The target is the phosphate-specific transport system accessory protein PhoU from Nocardiaceae.

Target sequence: MRERFHEHLDSFAATLAILCESSGTAMREATVALLRADLELAEKVIDDVGRIDQLALGCEENAFTLLALQAPVAGELRQIVGGVHIVADIGRMGGLARHVAQVTRRRHPDQVLPDDVRTEFAEMGRVAVAMAATAGDVLAGHDPERAAGLDLDDEAIDEMQSRLLVHITGPAWEHGVQAAIDVTLLARYYERYADHAVQVGRRVVYLVTGSNPPGSGALR

Starting minibinder: MSAKQVILRSVEIYKGVSKEMERRLRELAKEDLSEIALIVYALMILMKYPDEDDKEDIAETIKELLAQ

The predicted pose of the binder on its target:
């Protein structure tokens, strides 16, 4: 019984890492679709996130079954409850990638991004996807010390968002209010995605150490 | 509508979500800013308080109000 319970906990953790990787792939492909006005890829992302949602629901159900039927002790309870929170963060990451893809689909065949912001969005996408990969590695137990570095990457995305906002509200912006709304919305999606990736890393460090990393209160 | 009219209309549409949001939107509507800056800052305020699932709807609502 106790060995089977620990095998279920290990399988649960491995599934979280797979979900995180899938949410990273979704954002990478959503960013490519955004930059290329690629409807087919945007629709693939939307469908893929639907599958991520179903797997995440299954993980939550398995976690509640473990809680109800297996009488976990305090440490195991913390792992299951922490894992449910991590599933929720990963689900939100997938949803944000879907939102990026939906903007591409809605504007197709038009390019969403004006030329002067394309490089910044390519970089935001690259950093966000790298953060998801790091969060996945932390989940899988490959490199838990890297969780603290996620705060620095999140700061980089916040700075890119700030520069975009200065640009779109400044005198050099020639693309009109509709493009300003779309760029503002998209920048927010990348910033929120990064926030959730940071939270995944912090939750794993908490599960291992019993302590939150510095800056854990900034996400609210 | 003008940007200031859109901001004030948004306060009514999203009434009850957050008193802090409503306060920030009303203060923003008093600012001497460009039309684009007013809309962008309003959108940032509006997107901060509702859940993430509402943000695309907020942006479309703002676009619709501007078209009126």

All structures and outcomes here are computed, so each verdict reflects a predicted interface and not a measured affinity.

The binder's Ile36, in its third helix, rests against the target's Trp173, Gly176 and Val177. How does I36M compare with the starting design, our first incumbent?

Prediction: The mutant scores below the incumbent, which stays. Met36 reaches the target's Ile168 and Ala180 but leaves Trp173. A longer, more flexible side chain may suit this spot less well.

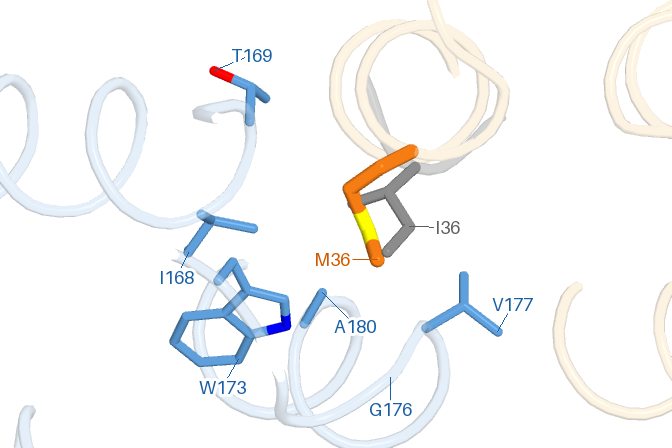
I36M beside the target's Trp173, Gly176 and Val177, with the old side chain gray, the new one orange and target residues blue. Each close-up shows one of several predicted models, with close polar atoms joined by dashes; some don't hold up in repeat predictions, and the text doesn't count them.

The binder's Ile39 and Leu43 meet the target's Val177, Ile181 and Thr184, while fourth-helix Glu52 and Glu60 pair with its Arg192 and Arg106, respectively. What happens with I39R, L43Y, E52L and E60T?

Prediction: Predicted binding is much weaker, with no reliable placement of the binder. Putting charge and bulk on a largely nonpolar patch while removing salt bridges is probably too disruptive, though no single mutation can be blamed.

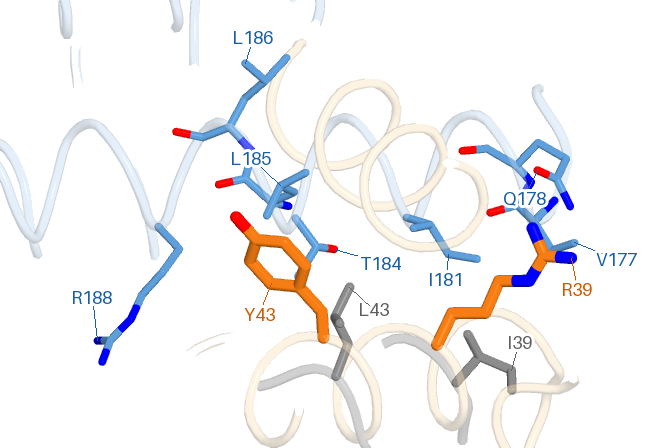
L43Y and I39R, overlaid on the incumbent's pose, near the target's Val177, Ile181 and Thr184.

The binder's Tyr41 touches the target's Thr169, and Met44 its Leu165 and Thr184. Lys55 lies against the like-charged Arg188, and Ala59 grazes Ile181 and Leu185. How do Y41S, M44Q, K55E and A59K fare?

Prediction: This set is expected to reduce affinity. Glu55 forms salt bridges with the target's Arg188 and Arg192, and Lys59 with Asp182, but Lys59 also approaches the positive Arg106. Ser41 loses steady contact and Gln44 keeps only Leu165. Repulsion and lost packing may outweigh the new charge pairs.

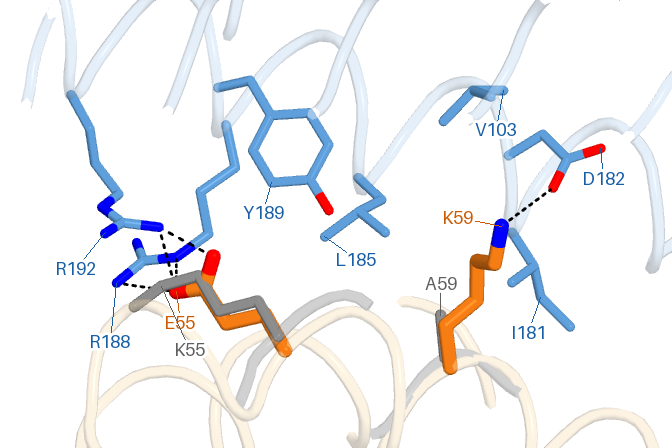
K55E and A59K with the target's Asp182, Leu185, Arg188 and Arg192.

The binder's Ile39 sits on the target's Val177 and Ile181. What does shortening it with I39V do?

Prediction: Predicted binding is essentially unchanged, and the incumbent remains. Val39 touches the same partners, so the extra carbon of isoleucine appears dispensable.

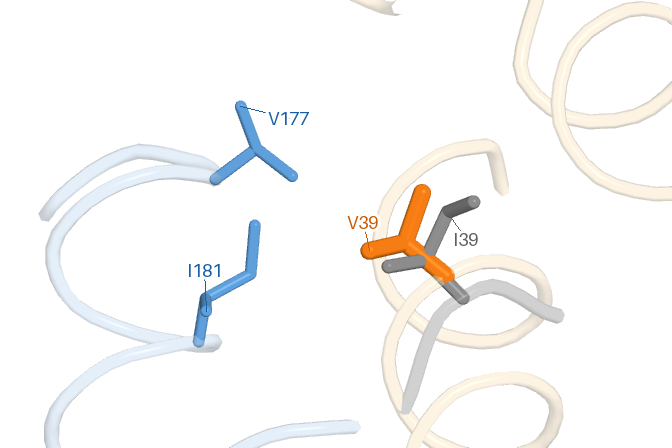
I39V next to the target's Val177 and Ile181.

The binder's Glu60 lies along the target's Arg106 and forms a salt bridge with it. What follows from E60D?

Prediction: Predicted binding is weaker. Asp60 keeps the salt bridge but no longer packs against the arginine, suggesting that length matters here as well as charge.

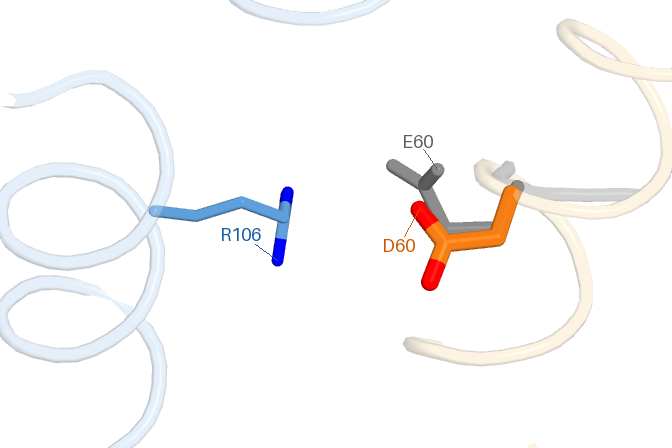
E60D beside the target's Arg106.

Ser34, in a binder loop, only brushes the target's Thr169. How does S34N compare?

Prediction: It scores about level with the incumbent and is not adopted. Asn34 hydrogen-bonds to the backbone of Thr169, but such a bond may do little more than replace one with water.

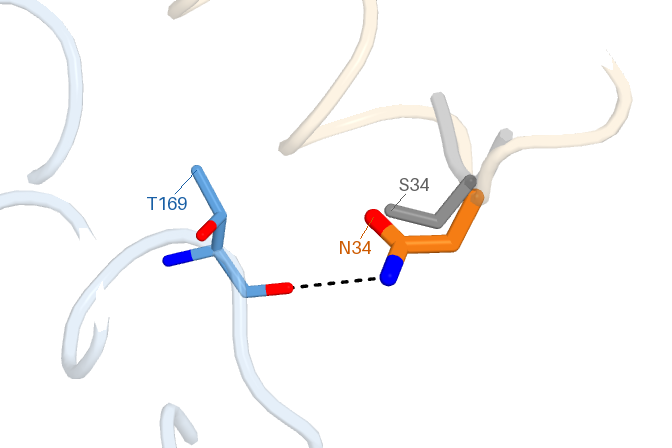
S34N beside the target's Thr169.

The binder's Val40 touches the target's Thr169, Leu43 its Ile181 and Thr184, and Met47 its Thr184, Leu185 and Arg188. Glu52 engages Arg192 and His196. What comes of V40S, L43Y, M47W and E52Y?

Prediction: The mutant scores far below the incumbent, and the model cannot settle on a bound arrangement. The large rings may crowd the interface, while the acid that paired with Arg192 is gone.

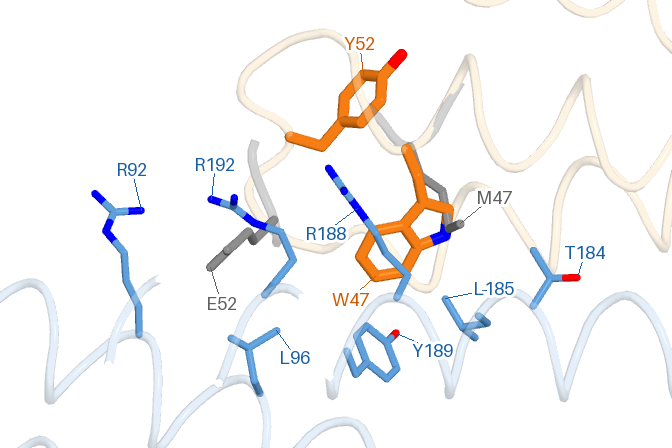
E52Y and M47W, superimposed on the incumbent's pose, near the target's Leu185, Arg188 and Arg192.

The binder's Ile36 and Leu66 both touch the target's Val177, Met44 covers its Leu165 and Thr184, and Glu60 pairs with Arg106. What is the effect of I36L, M44Q, E60M and L66A?

Prediction: They are expected to reduce affinity sharply. Leu36 touches the target's Trp173 and Ala180 but leaves Val177, which Ala66 hardly reaches. Gln44 loses Thr184, and Met60 cannot form a salt bridge. These losses probably add up.

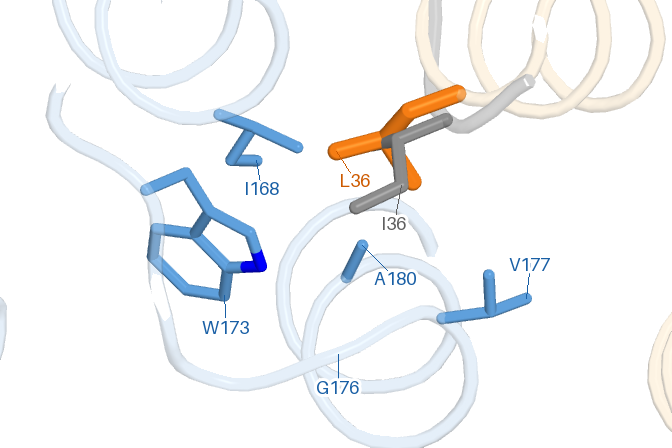
I36L among the target's Trp173, Val177 and Ala180.

The binder's Ala37 rests on the target's Thr169, Ile39 on Val177 and Ile181, and Met44 on Leu165 and Thr184, while Ala59 skims Leu185. Where do A37T, I39L, M44Q and A59I land?

Prediction: They score well below the incumbent. Thr37 holds the target's Thr169 and Ile59 packs against Leu185, but Leu39 and Gln44 make only glancing contact. The third helix seems to sit less snugly.

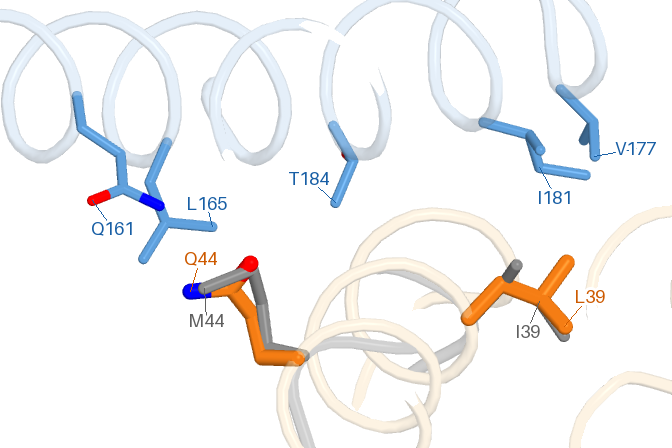
M44Q and I39L with the target's Leu165, Val177, Ile181 and Thr184.

The binder's Leu43 and Met47 cover the target from Ile181 to Arg188, and Glu56 pairs with its Arg106. Lys63 bridges to Asp182, close to the positive Arg106 and Arg107. What about L43A, M47A, E56Y and K63E?

Prediction: Predicted binding is weaker. The alanines scarcely reach the target, and Tyr56 finds no lasting partner. Glu63 gains a salt bridge with Arg107 but faces Asp182, exchanging one repulsion for another. Reduced nonpolar contact likely contributes.

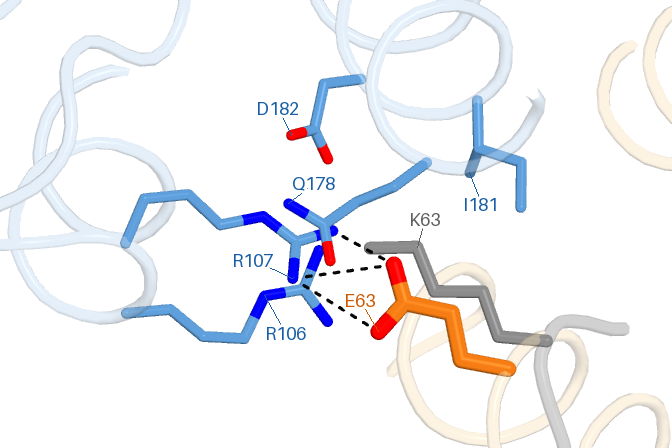
K63E near the target's Arg106, Arg107 and Asp182.

The binder's Ala37 and Ile39 contact the target's Thr169, Val177 and Ile181. Lys48 grazes its Arg188, and Glu60 pairs with Arg106. How does the mutant with A37Y, I39L, K48A and E60R do?

Prediction: It scores far below the incumbent and yields no trustworthy complex. Tyr37 may be too large for its place, and Arg60 would face the target's positive Arg106.

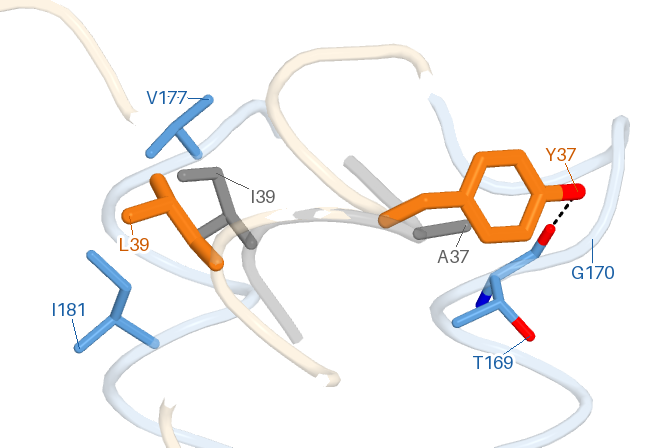
A37Y and I39L, placed on the incumbent's pose, near the target's Thr169, Val177 and Ile181.

The binder's Met47 lies across the target's Thr184, Leu185 and Arg188. What does M47Y do on its own?

Prediction: Predicted binding is much weaker. Tyr47 retains only Leu185. The binder's Met44 also loses the target's Thr184, and Glu56 trades Arg106 for His99. A rigid ring apparently cannot follow the surface as methionine does.

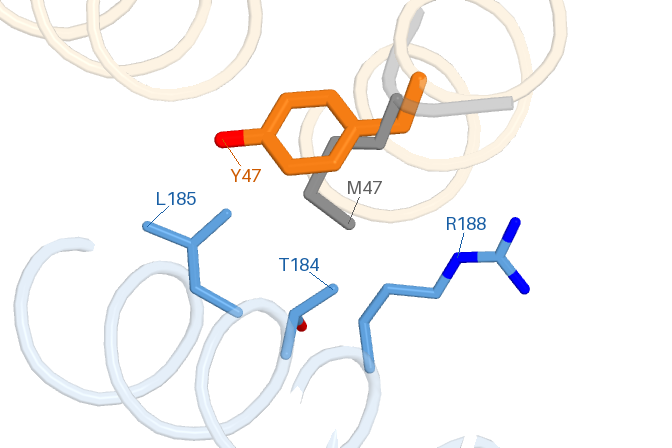
M47Y with the target's Thr184, Leu185 and Arg188.

The binder's Ala37 touches the target's Thr169, Leu43 its Ile181 and Thr184, and Ala59 just reaches Leu185. Lys63 pairs with Asp182. What results from A37I, L43M, A59P and K63R?

Prediction: A large drop in affinity is expected. The new residues keep their main partners, and Arg63 hydrogen-bonds to the target's Gln178, so their contacts do not explain it. Pro59 may distort the fourth helix, since proline lacks a backbone hydrogen-bond donor.

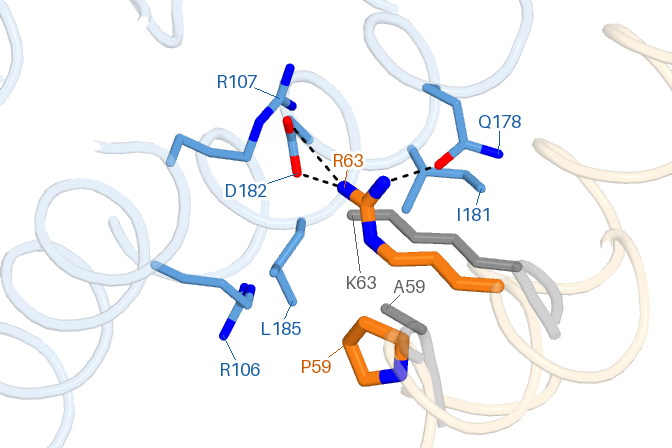
K63R and A59P near the target's Gln178, Asp182 and Leu185.

Along the binder's fourth helix, Glu52 pairs with the target's Arg192, Ala59 brushes Leu185, Lys63 pairs with Asp182 and Leu66 touches Val177. How do E52P, A59L, K63R and L66S compare?

Prediction: The mutant falls far below the incumbent. Leu59 packs against the target's Leu185 and Tyr189, but Pro52 has no stable contact, Arg63 gives up Asp182 for the like-charged Arg106, and Ser66 leaves Val177. The helix probably loses too many anchors.

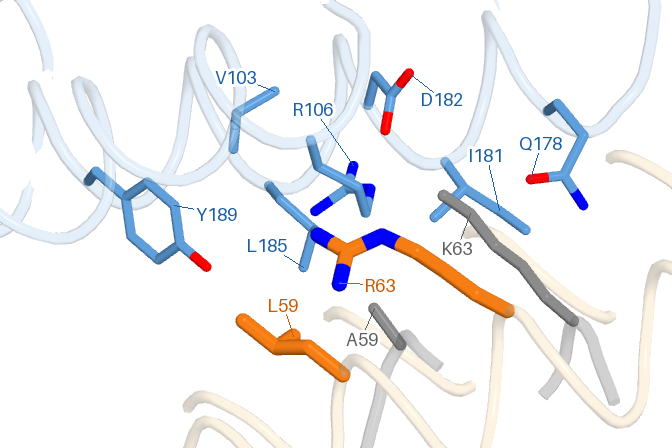
K63R and A59L among the target's Arg106, Asp182, Leu185 and Tyr189.

The binder's Ile36 rests on the target's Trp173, Gly176 and Val177, and Tyr41 on Thr169. Lys48 and Ile62 lightly touch its Arg188 and Ile181, respectively. What happens with I36T, Y41K, K48H and I62L?

Prediction: The combination is expected to enhance affinity and becomes the incumbent, with all four mutations carried forward. Thr36, His48 and Leu62 make only light contact, and Lys41 none that lasts. However, the binder's Val40 now packs against the target's Ala180, and Glu56 against Leu185. The helices may settle more favorably, but no single mutation can take the credit.

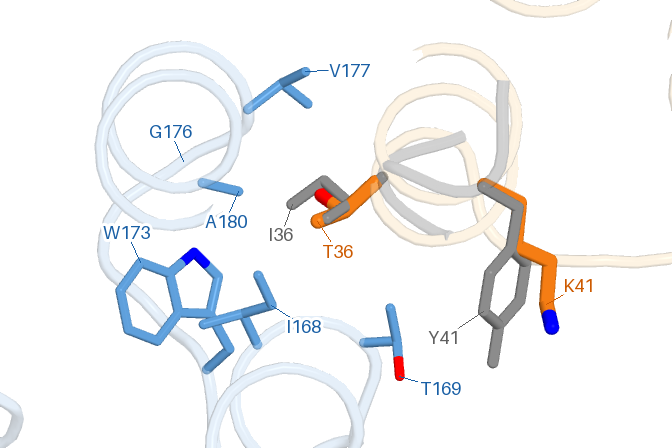
I36T and Y41K near the target's Thr169, Trp173, Val177 and Ala180.

In this incumbent, Glu35 grazes the target's Val177, Leu43 sits on its Ile181 and Thr184, and Ala59 skims Ile181 and Leu185. Glu52 has no steady partner. What do E35K, L43R, E52Q and A59Q bring?

Prediction: Predicted binding is far weaker, and the binder's position becomes uncertain. Burying the charge of Arg43 against a largely nonpolar surface is a plausible cause, though it is not tested alone.

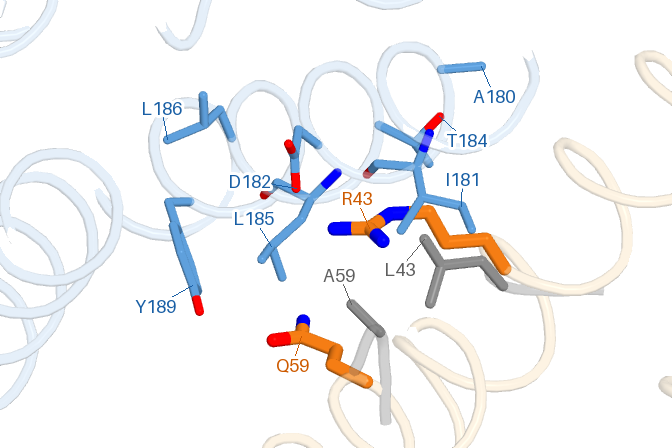
L43R and A59Q, overlaid on the incumbent's pose, near the target's Ile181, Thr184 and Leu185.

The binder's Lys55 lies against the target's Arg188, positive charge beside positive charge. How does K55F fare?

Prediction: Predicted binding is stronger, and the mutation is kept. Phe55 packs against Arg188 and Tyr189. The binder's Met47 backbone gains a hydrogen bond to the target's Arg188, Asp51 pairs with Arg92, and Glu52 again bonds to His196. The ring probably helps by adding packing as well as removing repulsion, since arginine and tyrosine both make good partners for aromatic groups.

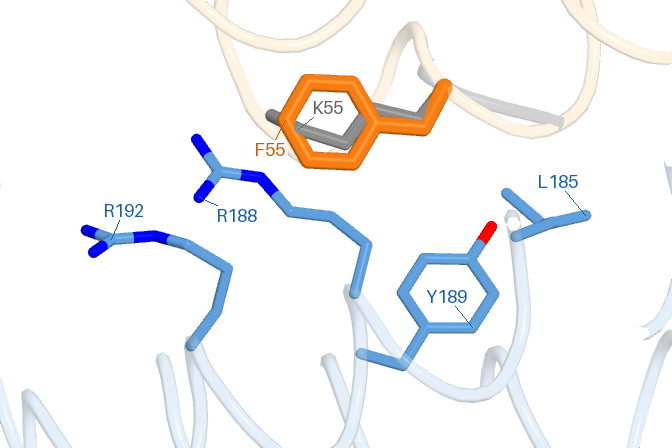
K55F with the target's Leu185, Arg188, Tyr189 and Arg192.

The best design overall carries I36T, Y41K, K48H, K55F and I62L. It scores far above the start and has a confidently predicted interface.

Final sequence: MSAKQVILRSVEIYKGVSKEMERRLRELAKEDLSETALIVKALMILMHYPDEDDFEDIAETLKELLAQ

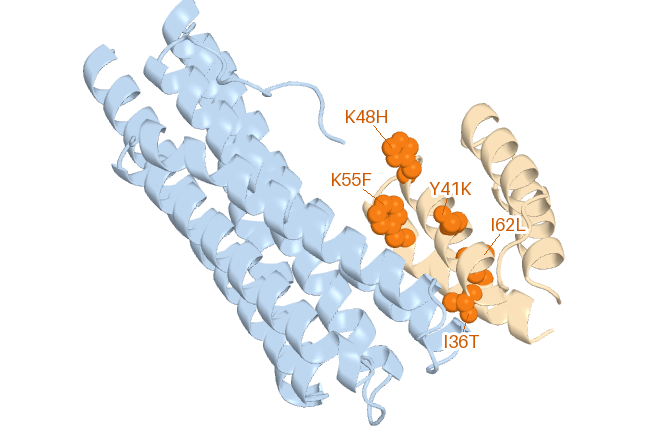
The final complex, with the target pale blue, the binder pale orange and side chains that differ from the start as orange spheres.

The predictions favor a nonpolar core of moderately sized side chains. On the binder, that means Ala37 and Val40 against the target's Thr169, isoleucine or valine at 39 against Val177 and Ile181, and Leu43, Met44 and Met47 across Leu165, Ile181, Thr184 and Leu185. Leu66 adds cover on Val177. The clearest single gain is phenylalanine at 55, against the target's Arg188 and Tyr189.

Around this core, the modelled interface favors matched charges. The binder's Asp51, Glu52 and Glu56 pair with the target's Arg92, Arg192 and Arg106, respectively, and Lys63 with Asp182. Position 60 prefers glutamate to aspartate, probably for its reach along Arg106.

The predictions argue against tyrosine at binder position 47 and methionine at 36. Tyrosine or arginine at 43, glutamine at 44 and proline in the fourth helix also look unfavorable, although they appear only alongside other mutations. An added salt bridge or hydrogen bond does not guarantee stronger predicted binding, especially when packing is lost with it.